# Mutations in a minibinder designed against a sensor histidine kinase

The target was a sensor histidine kinase from Burkholderiaceae.

Target sequence: MDDLGLEAALEWMTQGFQHRYGVPARCEISGEKLRLNDLAAISLYRVVQEALTNVARHAQANEVFVSLSTNHRYCYLRISDDGVGFPYESTSRPDAFGLVGMRERILQLGGVLSVESSPGNGVTVSAQVPLASIASEV

Starting binder sequence: SEEALRRFADLLIEQLPNEEERERASRRVEKFFSAFERGEISPEEAPEAFYDIMDYIAEKQEESAQQ

Folding the sequences together gives this model.
């Protein structure tokens, strides 16, 4: 309800990822306390899960950083690695690395997902979601 | 907290459309938390074990979405 355990789930997911793959992973959760509806909590979790899967499969990263922060109007999610990256401006197929699915999940929440990457500079997945669309009502 | 993680896992399981798959996933989650509460899974190993269960649930949800 007002605490769906998303924060705990993300912390455990990053610890499990680090233990399983040996890639240092850090999770920071900050800002105003989140009261998310179920769809938002599930969708944010799935985006992180897919992003970490990409790191494990493709990045050859030395570290990955996950952050979830909230102000009074927006929730911000970011997953960043220092791995091999890929050509961002290239017309790679839209379904590469699960990006279509991640974009659709964030769009369903009324938000926007962006990806920044270039060869040798890792990947950063960022999502911005309006709280008006995802906050649990009283 | 352990209660918060359990509630979140149950939330993901509820998204599975097939009752047999929901029951199977629920049994895996309960088995994990029971073993964890009894001290049979070390704190260092617990996040990875939980990670594997959550990955399994995600795979089942993806399979049903293909339908």
């Amino acid at each position: 309800m007002d605490d769906l355990g998303l924060e705990a789930a993300l912390e455990w997911m990053t610890q499990g990822f680090q233990h399983r793959y040996g890639v240092p992973a850090r999770c920071e959760i900050s800002g105003e306390k989140l009261r998310l509806n179920d769809l938002a909590a599930i969708s944010l979790y799935r985006v992180v899960q897919e992003a970490l899967t990409n790191v494990a499969r493709h990045a050859q990263a030395n570290e990955v950083f996950v952050s979830l922060s909230t102000n009074h109007r927006y929730c911000y999610l970011r997953i960043s690695d220092d791995g091999v990256g890929f050509p961002y401006e290239s017309t790679s197929r839209p379904d590469a690395f699960g990006l279509v699915g991640m974009r659709e999940r964030i769009l369903q929440l009324g938000g926007v997902l962006s990806v920044e990457s270039s060869p040798g500079n890792g990947v950063t997945v960022s999502a911005q979601v309006p709280l008006a669309s995802i906050a649990s009502e009283v | 907290s352990e209660e918060a993680l359990r509630r979140f896992a149950d939330l993901l399981i509820e998204q599975l459309p097939n009752e047999e798959e929901r029951e199977r996933a629920s049994r895996r989650v309960e088995k994990f938390f029971s073993a964890f509460e009894r001290g049979e899974i070390s704190p260092e190993e617990a996040p990875e074990a939980f990670y594997d269960i959550m990955d399994y649930i995600a795979e089942k949800q993806e399979e049903s979405a293909q339908q």

All structures and binding outcomes described here were computed predictions, not measurements.

(1) The first mutant combined P47A and Q61L, and its predicted binding was weaker than that of the starting binder, which remained the working design. In binder helix 3, Pro47 had rested against target Trp12 and Gln15, whereas alanine reached only the glutamine. Binder Gln61 had hydrogen-bonded to target Arg46; leucine touched the arginine but had no polar group to keep the bond. Either loss could have contributed.

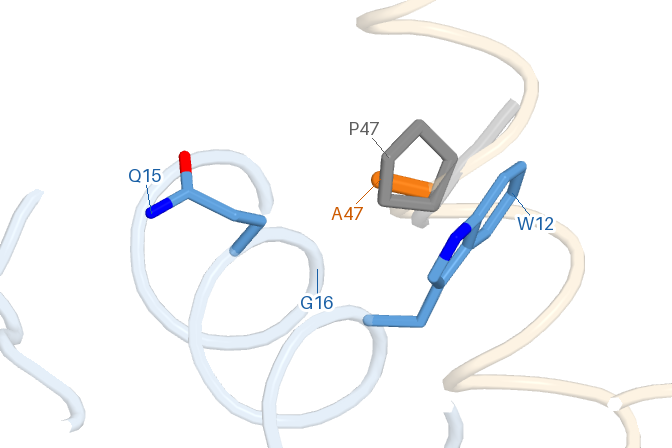
P47A beside target Trp12, Gln15 and Gly16, with the old side chain in gray, the new one in orange and target residues in blue. In every panel, a dashed line is a polar contact in that particular model; only those that persist from model to model count as bonds in the text.

(2) F8N with E48R made predicted binding much weaker. In helix 1, Phe8 had lain among target Gly5, Leu6, Ala9, Ala41 and Tyr45, while Glu48 in helix 3 had formed a hydrogen bond with target His19 and a salt bridge with Arg20. The mutant could not be placed reliably on the target, so its contacts were unknown. A polar amide on a largely nonpolar patch and a positive charge facing an arginine were both plausible causes.

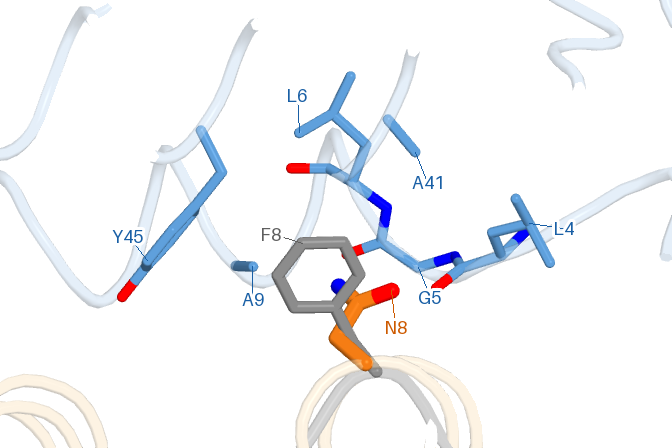
F8N laid onto the working design's pose, near target Gly5, Leu6, Ala9, Ala41 and Tyr45.

(3) Predicted binding was much weaker with P47I and Y51W, both in helix 3. Binder Ile47 kept the proline's contacts and added target Gly16. Binder Tyr51 had sat against target Met13, Gly16, Phe17, Arg20 and Tyr21; tryptophan exchanged Arg20 for Leu52, and binder Phe32 lost touch with target Trp12. The bulkier ring may have fitted this site poorly, although the branched isoleucine could also have been responsible.

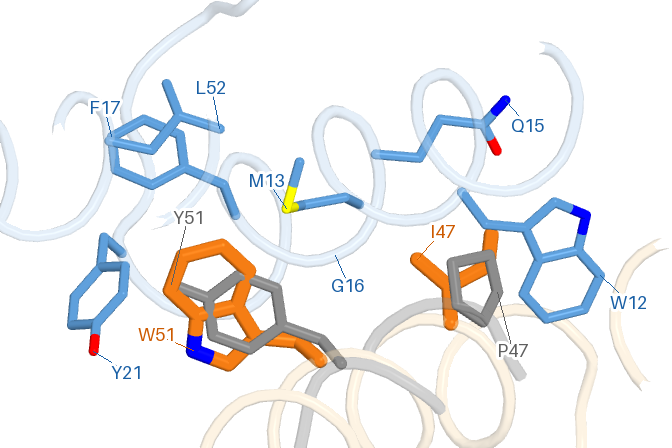
Y51W and P47I among target Trp12, Met13, Gly16, Phe17, Tyr21 and Leu52.

(4) E44D and D52G left predicted binding about the same, and neither was retained. Position 44 in helix 3 only grazed target His19 with either acid. Glycine removed the salt bridge from binder Asp52 to target Arg20, while a new one appeared between binder Glu62 and target Arg46. The Asp52 bridge therefore seemed dispensable, or at least replaceable.

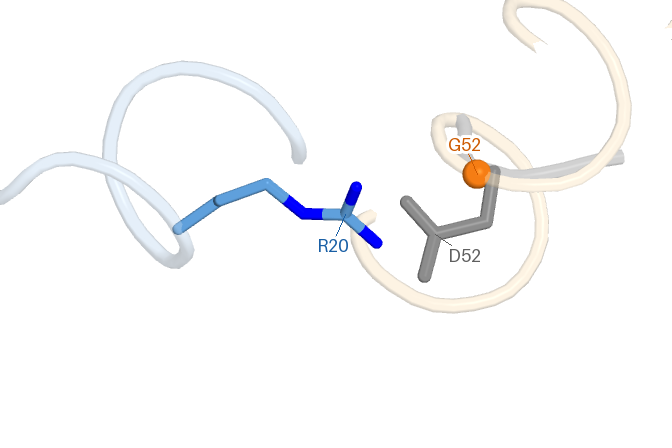
D52G beside target Arg20.

(5) The mutant carrying F50N and D55M showed no appreciable change in predicted binding and was set aside. In helix 3, Asn50 still met target Trp12, as phenylalanine had, and Met55 settled against target Gln49, which aspartate had hardly reached. Binder Glu48 lost its hydrogen bond to target His19. Unless the methionine offset a loss, neither that bond nor a ring at position 50 was essential.

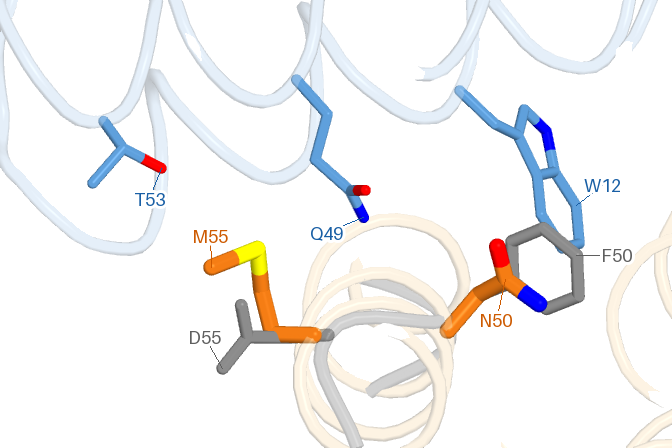
F50N and D55M with target Trp12, Gln49 and Thr53.

(6) Together, E48Q and D52A weakened predicted binding. Binder Gln48 stayed against target His19 and Arg20 but made neither the hydrogen bond nor the salt bridge, and binder Ala52 had no lasting contact. Helix 3 had thus lost both acidic partners of the arginine. Since removal of Asp52 had been tolerated in mutant 4, the result suggested a need for Glu48 in particular, or for some negative charge here.

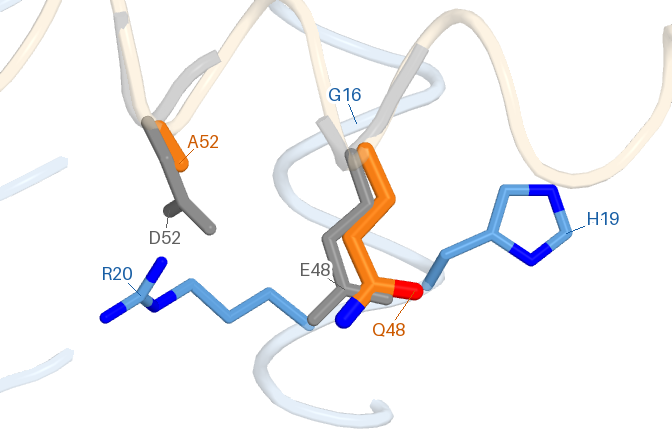
E48Q and D52A near target Gly16, His19 and Arg20.

(7) L11Y and L12G, adjacent in helix 1, gave much weaker predicted binding. Binder Tyr11 kept the leucine's contact with target Asp38 and added Ile42. Binder Leu12 had covered target Ile42 and Tyr45, but glycine only brushed Ile42 and Arg46, and binder Gln15 also parted from target Ile42. Glycine removes nonpolar surface and tends to destabilize helices, which made it a likely cause, though the tyrosine's effect could not be separated.

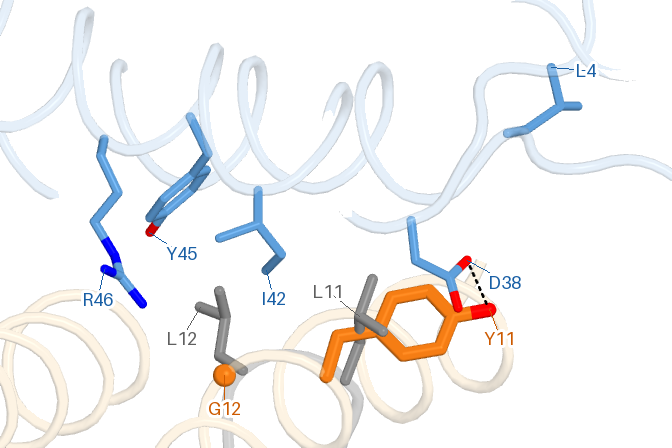
L11Y and L12G with target Asp38, Ile42, Tyr45 and Arg46.

(8) With L12V and E44G, predicted binding was essentially unchanged, and the working design stayed as it was. Binder Val12 lost target Tyr45 and scarcely reached Ile42, while binder Gly44 remained as marginal to target His19 as glutamate had been. Close packing at position 12 thus appeared optional, which pointed to helix destabilization or the tyrosine as the larger problem in mutant 7.

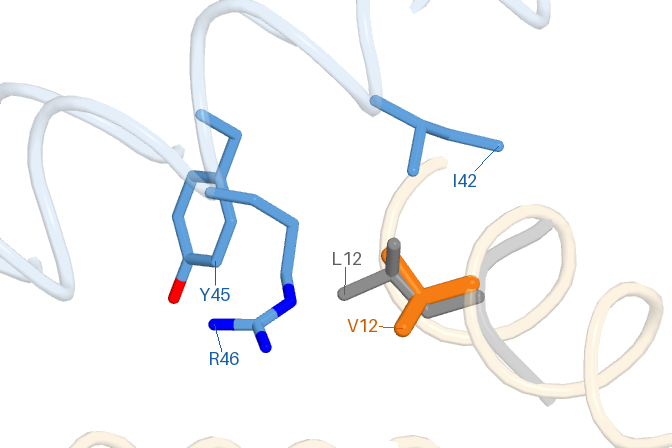
L12V facing target Ile42, Tyr45 and Arg46.

(9) Predicted binding became weaker when L5D was paired with F50M. Leu5 in helix 1 had lain across target Ala8, Ala9 and Trp12; aspartate kept the tryptophan contact and hydrogen-bonded to the Ala9 backbone. Binder Met50 preserved the contact with target Trp12, and binder Glu62 came near the like charge of target Glu50. Given the earlier tolerance at position 50, the likelier cost was placing a charged aspartate on a nonpolar surface.

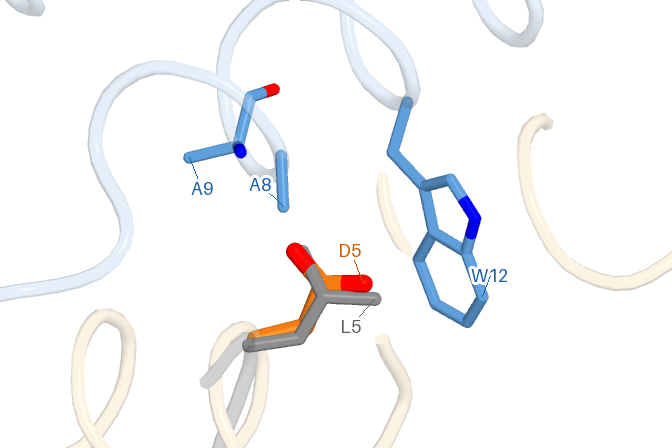
L5D against target Ala8, Ala9 and Trp12.

(10) The helix 3 mutations M54E and D55E yielded weaker predicted binding. Like methionine, binder Glu54 leaned on target Tyr45 and kept a backbone hydrogen bond with Gln49. Binder Glu55 stayed peripheral, skimming target Tyr21 as well as Gln49. These nearly unchanged contacts did not explain the result, though partly burying a charge against Tyr45 may have been unfavorable.

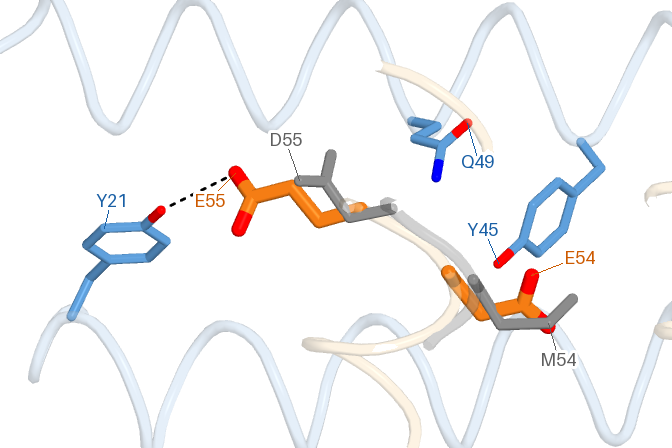
M54E and D55E near target Tyr21, Tyr45 and Gln49.

(11) For F8L with A58P, predicted binding was much weaker. Binder Leu8 held target Ala41 and Tyr45 but gave up Gly5, Leu6 and Ala9. In helix 3, where Ala58 had made only glancing contact, Pro58 and Ile57 formed backbone hydrogen bonds to target Arg46, and binder Gln61 lost its bond to that residue. Proline cannot donate the backbone hydrogen bond that a helix relies on, so this rearrangement may have reflected a distorted helix.

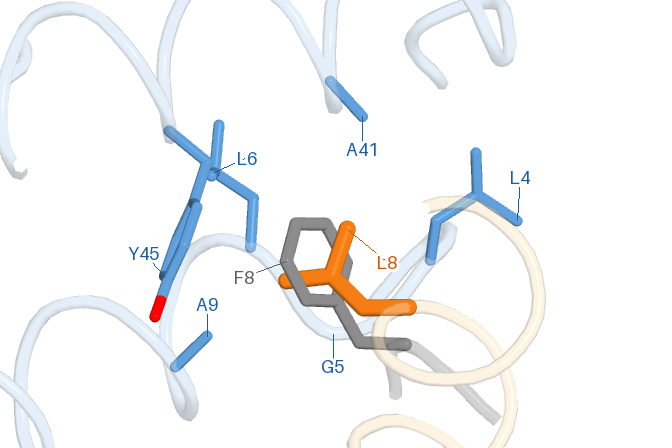
F8L with target Gly5, Leu6, Ala9, Ala41 and Tyr45.

(12) F8Y and F50I made little difference to predicted binding and were not adopted. Binder Tyr8 kept all the phenylalanine's partners, and binder Ile50 still touched target Trp12. Elsewhere, binder Leu5 lost target Ala8 and Ala9, and binder Leu12 lost target Tyr45, while gains included a hydrogen bond from binder Arg7 to the backbone of target Leu36. The site around position 8 apparently had room for a hydroxyl group.

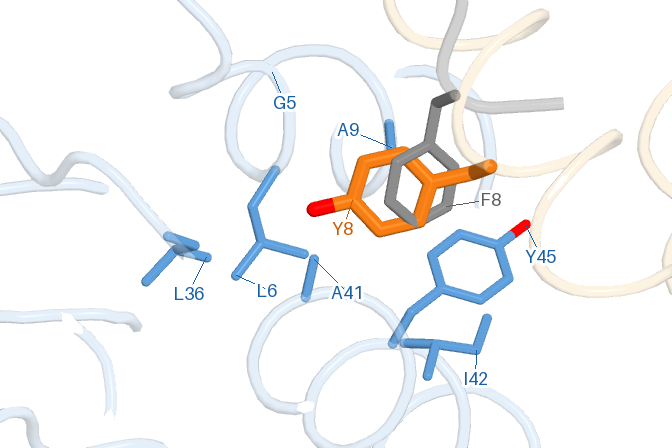
F8Y among target Gly5, Leu6, Ala9, Leu36, Ala41 and Tyr45.

(13) F8L, this time with E44Q, left predicted binding comparable to that of the working design, which was kept. Binder Leu8 met target Met1, Ile42 and Tyr45, sharing only Tyr45 with the original ring, and binder Gln44 lost even the faint contact with target His19. An aliphatic side chain thus seemed acceptable at position 8, implicating A58P as the main liability in mutant 11.

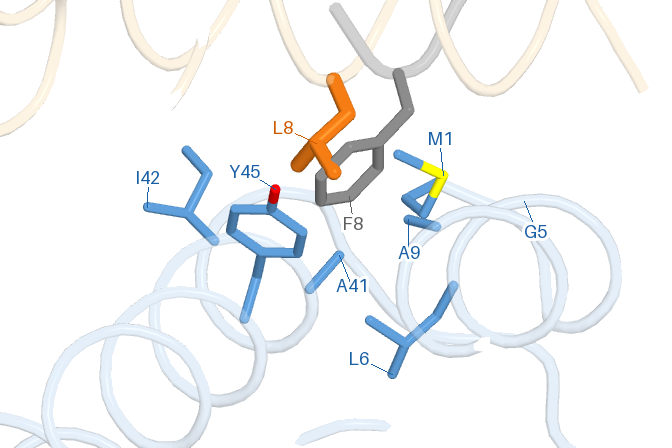
F8L near target Met1, Ala41, Ile42 and Tyr45.

(14) R7Q and P47F produced stronger predicted binding, and this mutant became the working design. In helix 1, Arg7 had lacked a stable partner, whereas glutamine lay against target Leu4. Binder Phe47 kept target Trp12 and Gln15 and extended to His19, which binder Glu44 now also contacted. The hydrogen bonds from binder Glu48 to target His19 and from binder Gln61 to target Arg46 disappeared. Added packing, including a ring between the tryptophan and histidine, plausibly outweighed them, but neither mutation was tested alone.

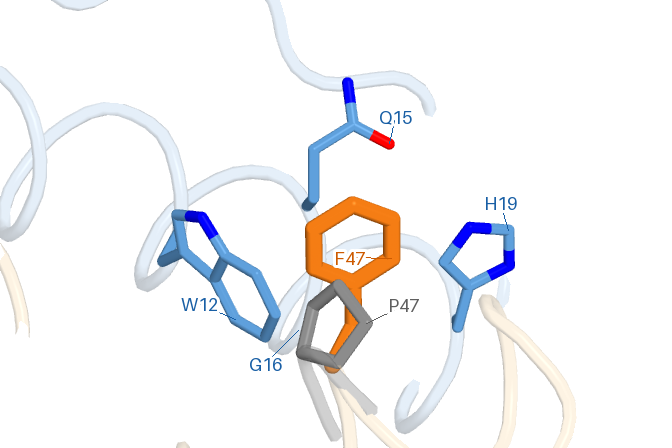
P47F beside target Trp12, Gln15, Gly16 and His19.

(15) Adding A4P and L12M made predicted binding stronger still, and both were carried into the working design. Binder Pro4, like alanine, only skirted target Leu4, Gly5 and Ala8, and binder Met12 covered target Ile42 and Tyr45 as leucine had. The contacts therefore offered no explanation. Flexible methionine may have fitted more closely, and proline is generally better tolerated near the start of a helix, as here, than within one.

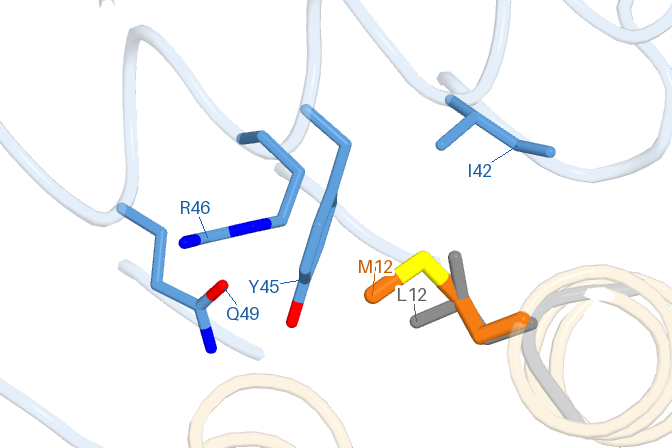
L12M facing target Ile42, Tyr45, Arg46 and Gln49.

(16) A mutant with L5Y and Q7K had weaker predicted binding than the updated working design. Binder Tyr5 kept target Trp12 but lost Ala8 and Ala9, and binder Phe32 separated from the tryptophan. Binder Lys7 retained target Leu4 and added contact with Asp3, including a hydrogen bond to its backbone. Because the alanine contacts had been lost without penalty in mutant 12, crowding by tyrosine was a possible cause, although the lysine could not be excluded.

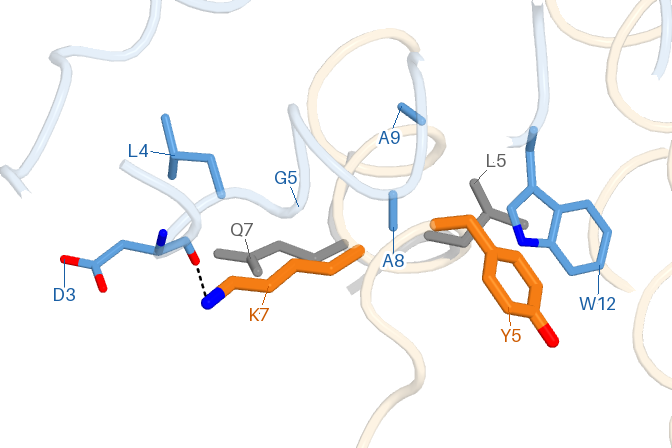
L5Y and Q7K with target Asp3, Leu4, Ala8, Ala9 and Trp12.

(17) F50W and Y51H led to weaker predicted binding. Binder Trp50 kept target Trp12 and gained Ala9, which binder Leu5 lost. Binder His51 touched target Gly16 and Phe17 but no longer Met13 or Tyr21, and a new hydrogen bond joined binder Asp55 to target Gln49. Since position 50 had accepted quite different side chains, the smaller, more polar ring at 51 was the likelier cause.

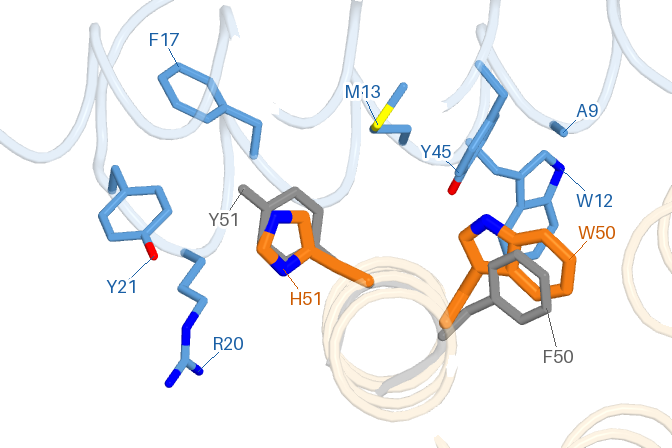
Y51H and F50W among target Ala9, Trp12, Met13, Phe17 and Tyr21.

(18) With L11F and Y51T, predicted binding was much weaker. Binder Phe11 kept target Asp38 and Ile42 but traded Leu4 for Met1, and binder Gln7 also lost target Leu4. Binder Thr51 made only faint contact with target Trp12, Met13 and Gly16, leaving the tyrosine's site largely vacant. That vacancy probably mattered, although an aromatic residue at position 11 had also accompanied the large loss in mutant 7.

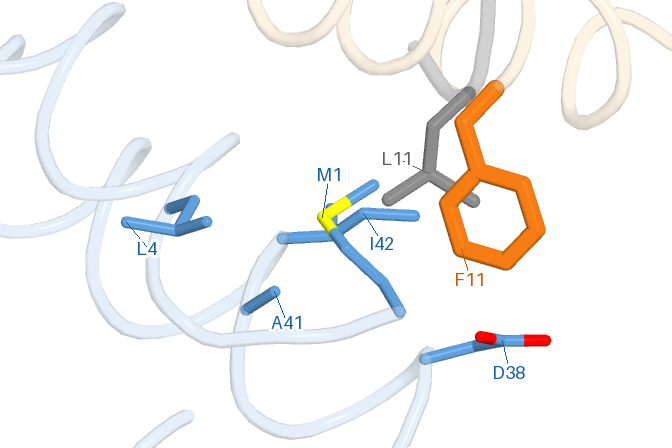
L11F near target Met1, Leu4, Asp38 and Ile42.

The best design overall was mutant 15, which carried A4P, R7Q, L12M and P47F. It had a confidently modelled interface and stronger predicted binding than the starting binder.

Final binder sequence: SEEPLRQFADLMIEQLPNEEERERASRRVEKFFSAFERGEISPEEAFEAFYDIMDYIAEKQEESAQQ

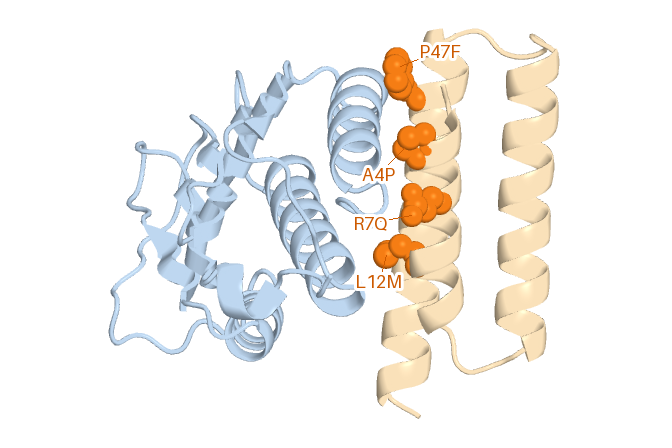
The whole final complex, with the target in pale blue, the binder in pale orange and side chains that differ from the start as orange spheres.

The predictions favored a largely nonpolar interface built around target Trp12 and Tyr45. Binder Leu5, Phe32, Phe36, Ala46, Phe47 and Phe50 surrounded the tryptophan, while binder Phe8, Met12 and Met54 met the tyrosine. Position 8 suited a sizeable hydrophobic side chain, with phenylalanine, tyrosine and leucine all accepted. Leucine was preferred at 5 and 11, methionine at 54, and tyrosine at 51, where it spanned target Met13, Gly16, Phe17 and Tyr21. An acid facing target Arg20 was also favored, with Glu48 apparently sufficient. Predicted gains came from Phe47 together with Gln7, and from Met12 together with Pro4, whereas positions 44 and 50 were permissive.

The predictions disfavored charged or small polar residues at binder positions 5, 8 and 54, larger or smaller replacements for Tyr51, and removal of both acids at 48 and 52. They also argued against glycine at 12, proline at 58 and, less clearly, aromatic rings at 5 and 11. Because every mutant carried two mutations, these preferences for individual positions remained inferences.